# Refining an antibody Fv against an ArsR-type helix-turn-helix protein

The target, an HTH arsR-type domain-containing protein or a domain of it: MNVSSGETETAAGQPEGATSSLARLLIDRDEAERLAAVLKAIADPTRLQLLRLIERAPAGEACVADLTDCLGLRQPTVSHHLKVMTEAGLLTRERRGTWVWYAVDRGGLHRVRDILDRAA

The starting antibody Fv: VH: EVQLVQSGAEVKKPGASVKVSCKASGYTFTSYYIHWVRQAPGQGLEWIGGIFPGNGKTFYRRKFQGRVTMTADTSTSTVYMELSSLRSEDTAVYYCARQPPTGTPFDYWGQGTLVTVSS VL: DVQVTQSPSSLSASVGDRVTITCRSSESIIYYDGKNALSWYLHKPGKAPQLLIYEASNRYSGVPDRFSGSGSGTDFTLTISSLQPEDFATYYCQQGYDGTITFGQGTKVEIK

The two are predicted to dock like this:
């Protein structure tokens, strides 16, 4: 909890604010929102399957055609899931000719692992 | 100086297979896609599939899946397309074409190989 | 899966005429980077196709200024501002969105 004692004294220029020992443990709101977005993107059976397929693919990357074949889903459905995961920071993408290739963003996944490990 | 040179014309019977070659020169063979496109008499252009010689990855149009095999020999800078279980409808001129991995599509084409399927 | 339809299927024109050919895709073919996966080719009998335009509006190296492409999403146009004798040919649009490649049926430009 961000707590200022009777007066606010953060970047907002208020008088000295109270900061309890618990307040120092508070993660930044923007960071909490980013992490929550990543967790929401993972919380889907299809997106979990996609994450594992891409992670285990040769060279750690896969194109939409391979992923649709593996899952037996229509291409627009798979492309939607990949977009959600990419926008959340779980995947990176690169267009090569006519194909878009996806890879796991190790930084994004590592941040999630760090939070989950600490909670255990 | 980019050139794609294809093997000569072929006459085949229904049920046979044909293997057409496409020899590339004048560029780094393993850095560009090679695609195959055909044109049947009186018809438009039809994409069959492609290969990335750098890693051997192939992409086939669903219509040809199970009948087409594309391979690349990096030692000779040559791509091969084999089409099996030939039918008279497979009579066409078959082209190979190069694609950069960027936004440019098929920038250089082979001269074409006529494949005739007749009884 | 994505279909492209050209119009007209043929036309007759004279040297010096302005020619316009349209290509319509059944779905939007804009990649995530904002580029359209649409190209135009020229094809003469007995010769290989030649690339004219890529990414809807970019002229390929060596293609004369009289060729221009426009459009975005689903509707695209090839324009030849002043037809030359060497321009009588069949023209094809091609979509290459997301791993599928299809060609239009072609537009034959004939001398009048």
């Amino acid at each position: 909890m961000n707590v200022s004692s009777g007066e606010t004294e953060t970047a907002a220029g208020q008088p000295e604010g109270a900061t309890s020992s618990l307040a120092r443990l508070l993660i930044d709101r923007d960071e909490a929102e980013r992490l929550a977005a990543v967790l929401k993107a993972i919380a889907d059976p299809t997106r979990l399957q996609l994450l594992r397929l891409i992670e285990r693919a040769p060279a750690g990357e896969a194109c939409v055609a391979d992923l649709t074949d593996c899952l037996g889903l229509r291409q627009p459905t798979v492309s939607h899931h990949l977009k959600v995961m990419t926008e959340a920071g779980l995947l990176t993408r690169e267009r090569r000719g006519t194909w878009v290739w996806y890879a796991v963003d190790r930084g994004g996944l590592h941040r999630v692992r760090d939070i989950l490990d600490r909670a255990a | 100086e980019v050139q794609l040179v294809q093997s000569g014309a072929e006459v085949k019977k229904p049920g046979a297979s044909v293997k057409v070659s496409c020899k590339a020169s004048g560029y780094t063979f393993t850095s560009y896609y090679i695609h195959w496109v055909r044109q049947a008499p009186g018809q438009g252009l039809e994409w069959i599939g492609g290969i990335f010689p750098g890693n051997g990855k192939t992409f086939y149009r669903r219509k040809f899946q199970g009948r087409v095999t594309m391979t690349a020999d990096t030692s000779t800078s040559t791509v091969y397309m084999e089409l099996s279980s030939l039918r008279s409808e497979d009579t066409a001129v078959y082209y190979c074409a190069r694609q950069p991995p960027t936004g440019t599509p098929f920038d250089y084409w082979g001269q074409g190989t006529l494949v005739t399927v007749s009884s | 899966d994505v279909q492209v339809t050209q119009s007209p299927s043929s036309l007759s024109a004279s040297v010096g005429d302005r020619v316009t050919i349209t290509c319509r895709s059944s779905e939007s073919i804009i990649y995530y980077d904002g580029k359209n996966a649409l190209s135009w080719y020229l094809h003469k009998p007995g010769k290989a196709p030649q690339l004219l335009i890529y990414e809807a509006s970019n002229r390929y190296s060596g293609v004369p200024d009289r060729f221009s492409g426009s459009g975005s999403g689903t509707d695209f146009t090839l324009t030849i501002s002043s037809l030359q004798p060497e321009d009588f040919a069949t023209y094809y649009c091609q979509q290459g969105y997301d791993g599928t490649i299809t060609f239009g049926q072609g537009t034959k430009v004939e001398i009048k």

The site centers on target residues Arg93 to Trp101, two strands joined by a turn at Gly97 and Thr98. Nearby, the target adds Cys63 from a loop and Val64, Asp66, Gln75 and Ser79 from helices. Antibody residues are labeled heavy or light and numbered sequentially along each chain. All structures and binding changes here come from a computational model that predicts and assesses interfaces, and none is measured. Each step modifies the parent sequence, the best design so far.

Step 1. With light Gly96→His in CDR-L3, the binder is predicted to hold the target less tightly. The glycine only grazes target Thr98, and the histidine variant cannot be placed reliably on the target. There may be too little room for a ring beside the turn. Glycine stays.

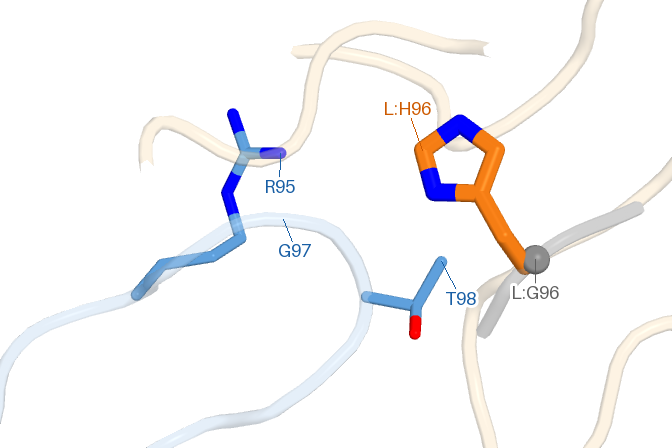
Light Gly96→His is overlaid on the parent's pose near target Arg95, Gly97 and Thr98, with the old side chain gray, the new one orange and target residues blue. Here and below, any dashes link polar atoms that lie close in one sampled model; a bond that most other predictions lack is treated as absent in the text.

Step 2. If light Lys35→Tyr in CDR-L1 and light Asp98→Asn in CDR-L3 are made together, the binder is expected to bind better. The lysine puts a positive charge beside target Arg95, whereas the tyrosine rests against that arginine. Light Asn98 keeps the aspartate's backbone hydrogen bond with target Thr98 but gives up its contacts with target Val64, Gln75 and Ser79. Elsewhere, the backbone of heavy Thr102 gains a hydrogen bond to target Arg95, and heavy Thr104 meets target Thr98. Heavy His35 leaves target Trp99, and light Glu55 loses its salt bridge to target Arg95. Relief of charge repulsion is a plausible benefit, though neither substitution can be credited alone. Both enter the parent sequence.

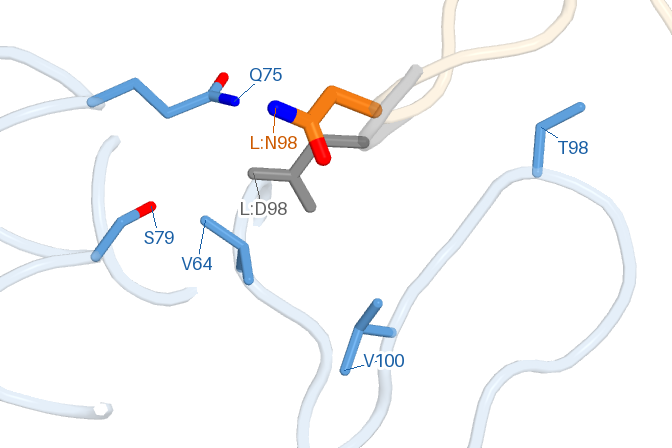
Light Asp98→Asn is shown with target Val64, Gln75, Ser79, Thr98 and Val100.

Step 3. Against the target, heavy Lys57→Asn in CDR-H2 with heavy Gln99→Asn in CDR-H3 makes for a far worse predicted binder. The lysine forms a salt bridge with target Asp66 and lies against target Trp101, while the glutamine only brushes the turn. The variant has no dependable pose. Losing the lysine's charge and reach seems the likelier cause, but the two effects cannot be separated. Neither substitution is kept.

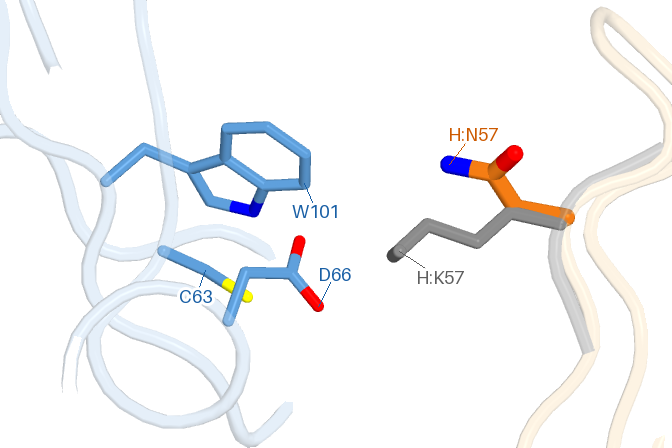
Heavy Lys57→Asn is overlaid on the parent's pose beside target Cys63, Asp66 and Trp101.

Step 4. With heavy Tyr33→Phe installed in CDR-H1, the binder is predicted to be far inferior. The tyrosine hydrogen-bonds to the backbone of target Arg96 and sits against target Arg96 and Gly97. Phenylalanine lacks only the hydroxyl, yet no convincing complex emerges, which suggests that this hydrogen bond is an anchor. Tyrosine stays.

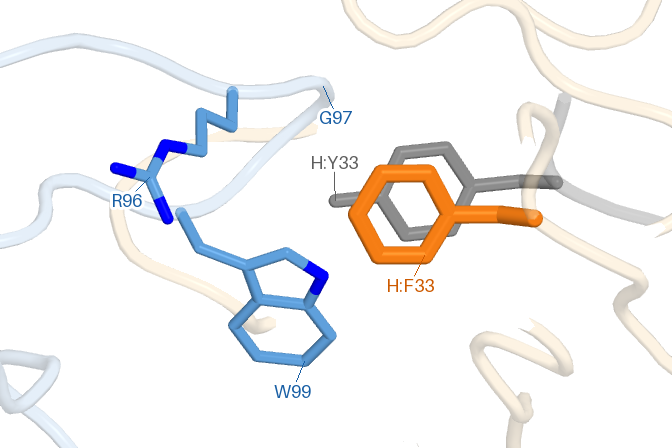
Heavy Tyr33→Phe is shown with target Arg96, Gly97 and Trp99.

Step 5. With light Tyr31→Phe in CDR-L1, the modelled binder appears to bind more tightly. Both rings contact target Arg95, Thr98 and Val100, and only the hydrogen bond to the backbone of target Thr98 disappears. Burying a hydroxyl means stripping away its water, and here the bond may not repay that cost. The same chemical change as in step 4 thus has the opposite effect in different surroundings. Phenylalanine is carried forward.

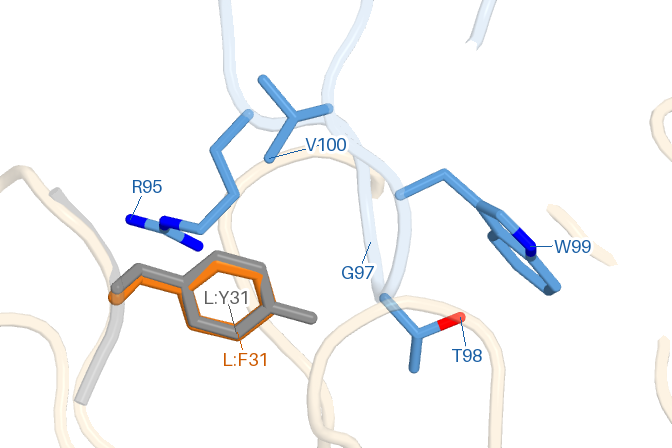
Light Tyr31→Phe is shown with target Arg95, Gly97, Thr98, Trp99 and Val100.

Step 6. If light Phe31→Met is made, the binder is expected to bind much worse. The ring's contacts with target Arg95, Thr98 and Val100 give way to an uncertain placement of the antibody. Methionine is hydrophobic but flexible, and since both tyrosine and phenylalanine are accommodated, the position probably needs a flat, rigid ring. Phenylalanine remains.

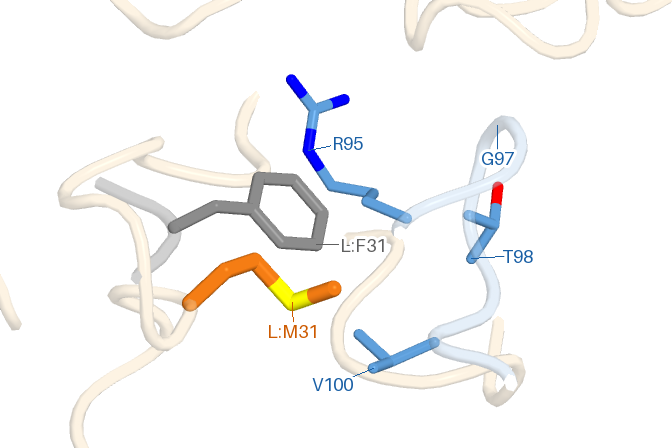
Light Phe31→Met is shown with target Arg95, Gly97, Thr98 and Val100.

Step 7. Light Gly99→Ser in CDR-L3 makes for a better predicted binder. The glycine shares a backbone hydrogen bond with target Thr98. Serine instead hydrogen-bonds to target Gln75 and, through its backbone, to target Trp99, while heavy Trp47 in the framework comes against that same target tryptophan. A small polar side chain seems able to reach the helix without crowding the turn. Serine joins the parent sequence.

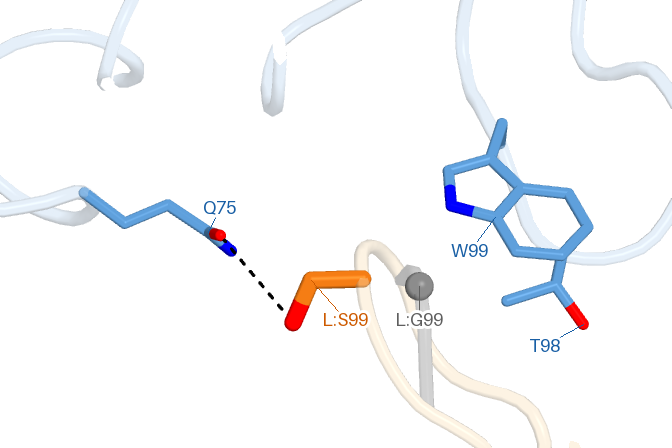
Light Gly99→Ser is shown with target Gln75, Thr98 and Trp99.

Step 8. With heavy Pro101→Leu installed in CDR-H3, computed binding is far weaker. The proline makes a backbone hydrogen bond with target Gly97, and the variant finds no reliable pose. Leucine has the same backbone carbonyl, so proline's advantage may lie in holding the loop in a shape that presents it. Proline stays.

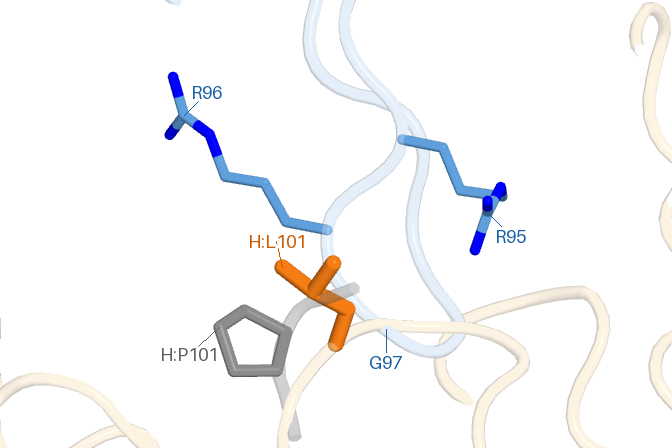
Heavy Pro101→Leu is overlaid on the parent's pose near target Arg95, Arg96 and Gly97.

Step 9. With heavy Phe59→Val in CDR-H2, the binder is predicted to bind much less tightly. The phenylalanine lies against target Trp99, while the variant's complex is too uncertain to interpret. Short, branched valine probably cannot cover the broad indole ring. The substitution is dropped.

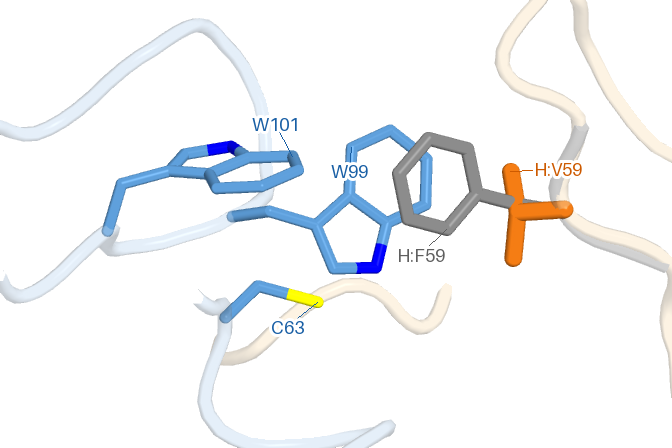
Heavy Phe59→Val is overlaid on the parent's pose beside target Cys63, Trp99 and Trp101.

Step 10. If light Asn98→Leu is made in CDR-L3, the binder is expected to bind far worse. Leucine retains the backbone hydrogen bond with target Thr98, adds one to target Gln75 and touches target Val100. However, the pose shifts, light Ser99 loses its hydrogen bonds, and heavy Trp47 parts from target Trp99. The local gains seem to cost more valuable contacts nearby. Asparagine remains.

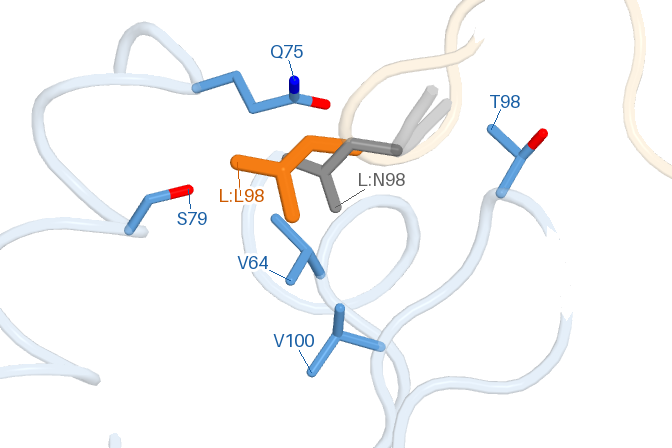
Light Asn98→Leu is shown with target Val64, Gln75, Ser79, Thr98 and Val100.

Step 11. Against the target, light Tyr35→Trp in CDR-L1 makes for a much poorer predicted binder. Either ring rests on target Arg95, but with tryptophan the backbone of light Gly96 loses a hydrogen bond to target Thr98. The larger ring may disturb the neighboring loop, though the contacts do not fully explain so large a drop. Tyrosine stays.

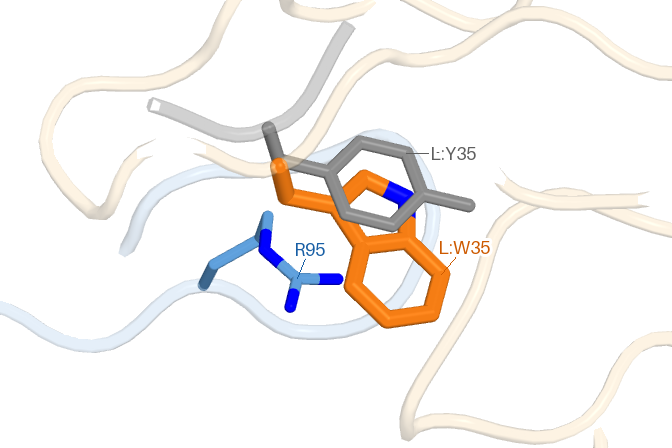
Light Tyr35→Trp is shown with target Arg95.

Step 12. With light Ile101→Val installed in CDR-L3, the binder is predicted to be roughly equivalent. Isoleucine sits against target Thr98, which the shorter valine scarcely reaches. Light Ser99 trades its bonds to target Gln75 and Trp99 for a backbone bond with target Thr98, heavy Trp47 leaves target Trp99, and light Asp33 gains packing against target Arg95. These changes may roughly cancel. The parent sequence keeps isoleucine.

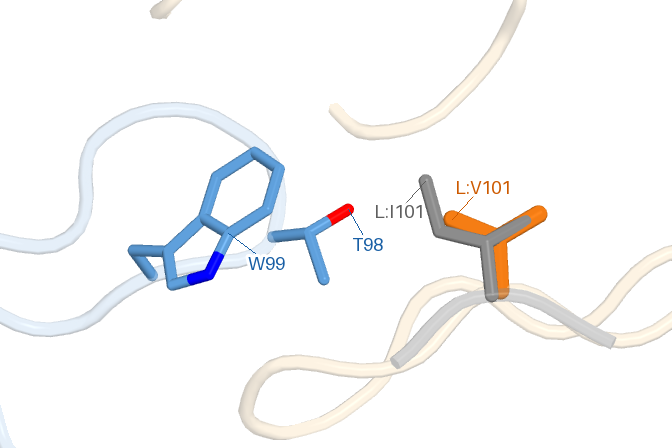
Light Ile101→Val is shown with target Thr98 and Trp99.

Step 13. With heavy Tyr33→Ala in CDR-H1 and light Tyr35→Lys in CDR-L1, the modelled binder appears to bind far less tightly. Alanine removes the hydroxyl that bonds to target Arg96 and the ring that contacts target Arg96 and Trp99. Lysine replaces the ring beside target Arg95 with a like charge. No trustworthy pose results, and either substitution could be responsible. Both are discarded.

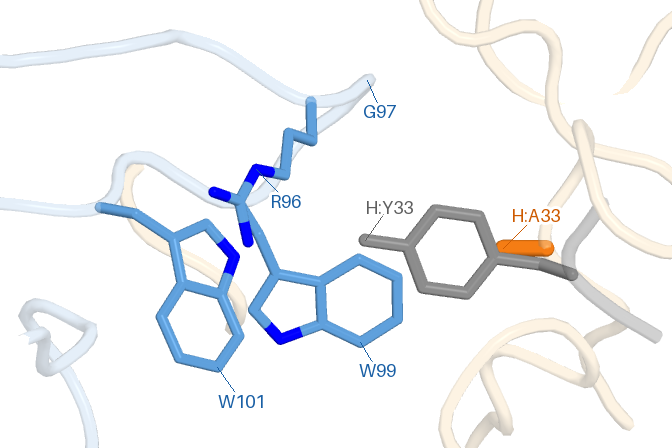
Heavy Tyr33→Ala is shown with target Arg96, Gly97, Trp99 and Trp101.

Step 14. If heavy Ser31→Gly and heavy Tyr33→Ala are made in CDR-H1, the binder is expected to bind much worse. The serine has no consistent target contact, whereas the tyrosine engages target Arg96 and Trp99. The variant cannot be positioned with confidence. Given step 4, losing the tyrosine is the likelier cause, although glycine could also loosen the loop. The parent sequence is unchanged.

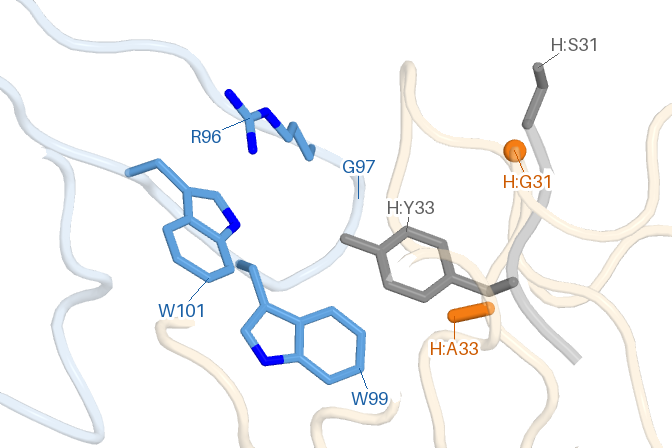
Heavy Tyr33→Ala and heavy Ser31→Gly are shown with target Arg96, Gly97, Trp99 and Trp101.

The best design overall is the one from step 7: VH: EVQLVQSGAEVKKPGASVKVSCKASGYTFTSYYIHWVRQAPGQGLEWIGGIFPGNGKTFYRRKFQGRVTMTADTSTSTVYMELSSLRSEDTAVYYCARQPPTGTPFDYWGQGTLVTVSS VL: DVQVTQSPSSLSASVGDRVTITCRSSESIIFYDGYNALSWYLHKPGKAPQLLIYEASNRYSGVPDRFSGSGSGTDFTLTISSLQPEDFATYYCQQGYNSTITFGQGTKVEIK

It carries light Tyr31→Phe, Lys35→Tyr, Asp98→Asn and Gly99→Ser, with the heavy chain unchanged. It is predicted to bind far better than the starting design, and its interface is modelled with moderate confidence.

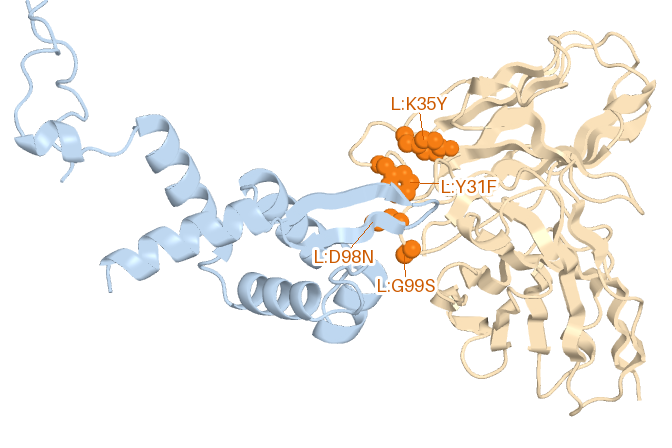
The final complex shows the target in pale blue and the binder in pale orange, with side chains that differ from the start as orange spheres.

The predictions favor a binder that hydrogen-bonds to the backbone around the target's turn and sets aromatic rings against the flanking side chains. On the heavy chain, that means Tyr33 with its hydroxyl for target Arg96, rigid Pro101 for target Gly97, aromatic Phe59 for target Trp99, and probably positively charged Lys57 for target Asp66.

On the light chain, they favor surrounding target Arg95 with the rings of light Phe31, Tyr32 and Tyr35 and the negative charge of light Asp33. CDR-L3 does best with compact residues, namely light Gly96 and polar light Asn98 and Ser99, while light position 101 accepts isoleucine or valine. The predictions argue against trimming the heavy-chain aromatics and, on the light chain, against methionine at 31, tryptophan or probably lysine at 35, histidine at 96 and leucine at 98.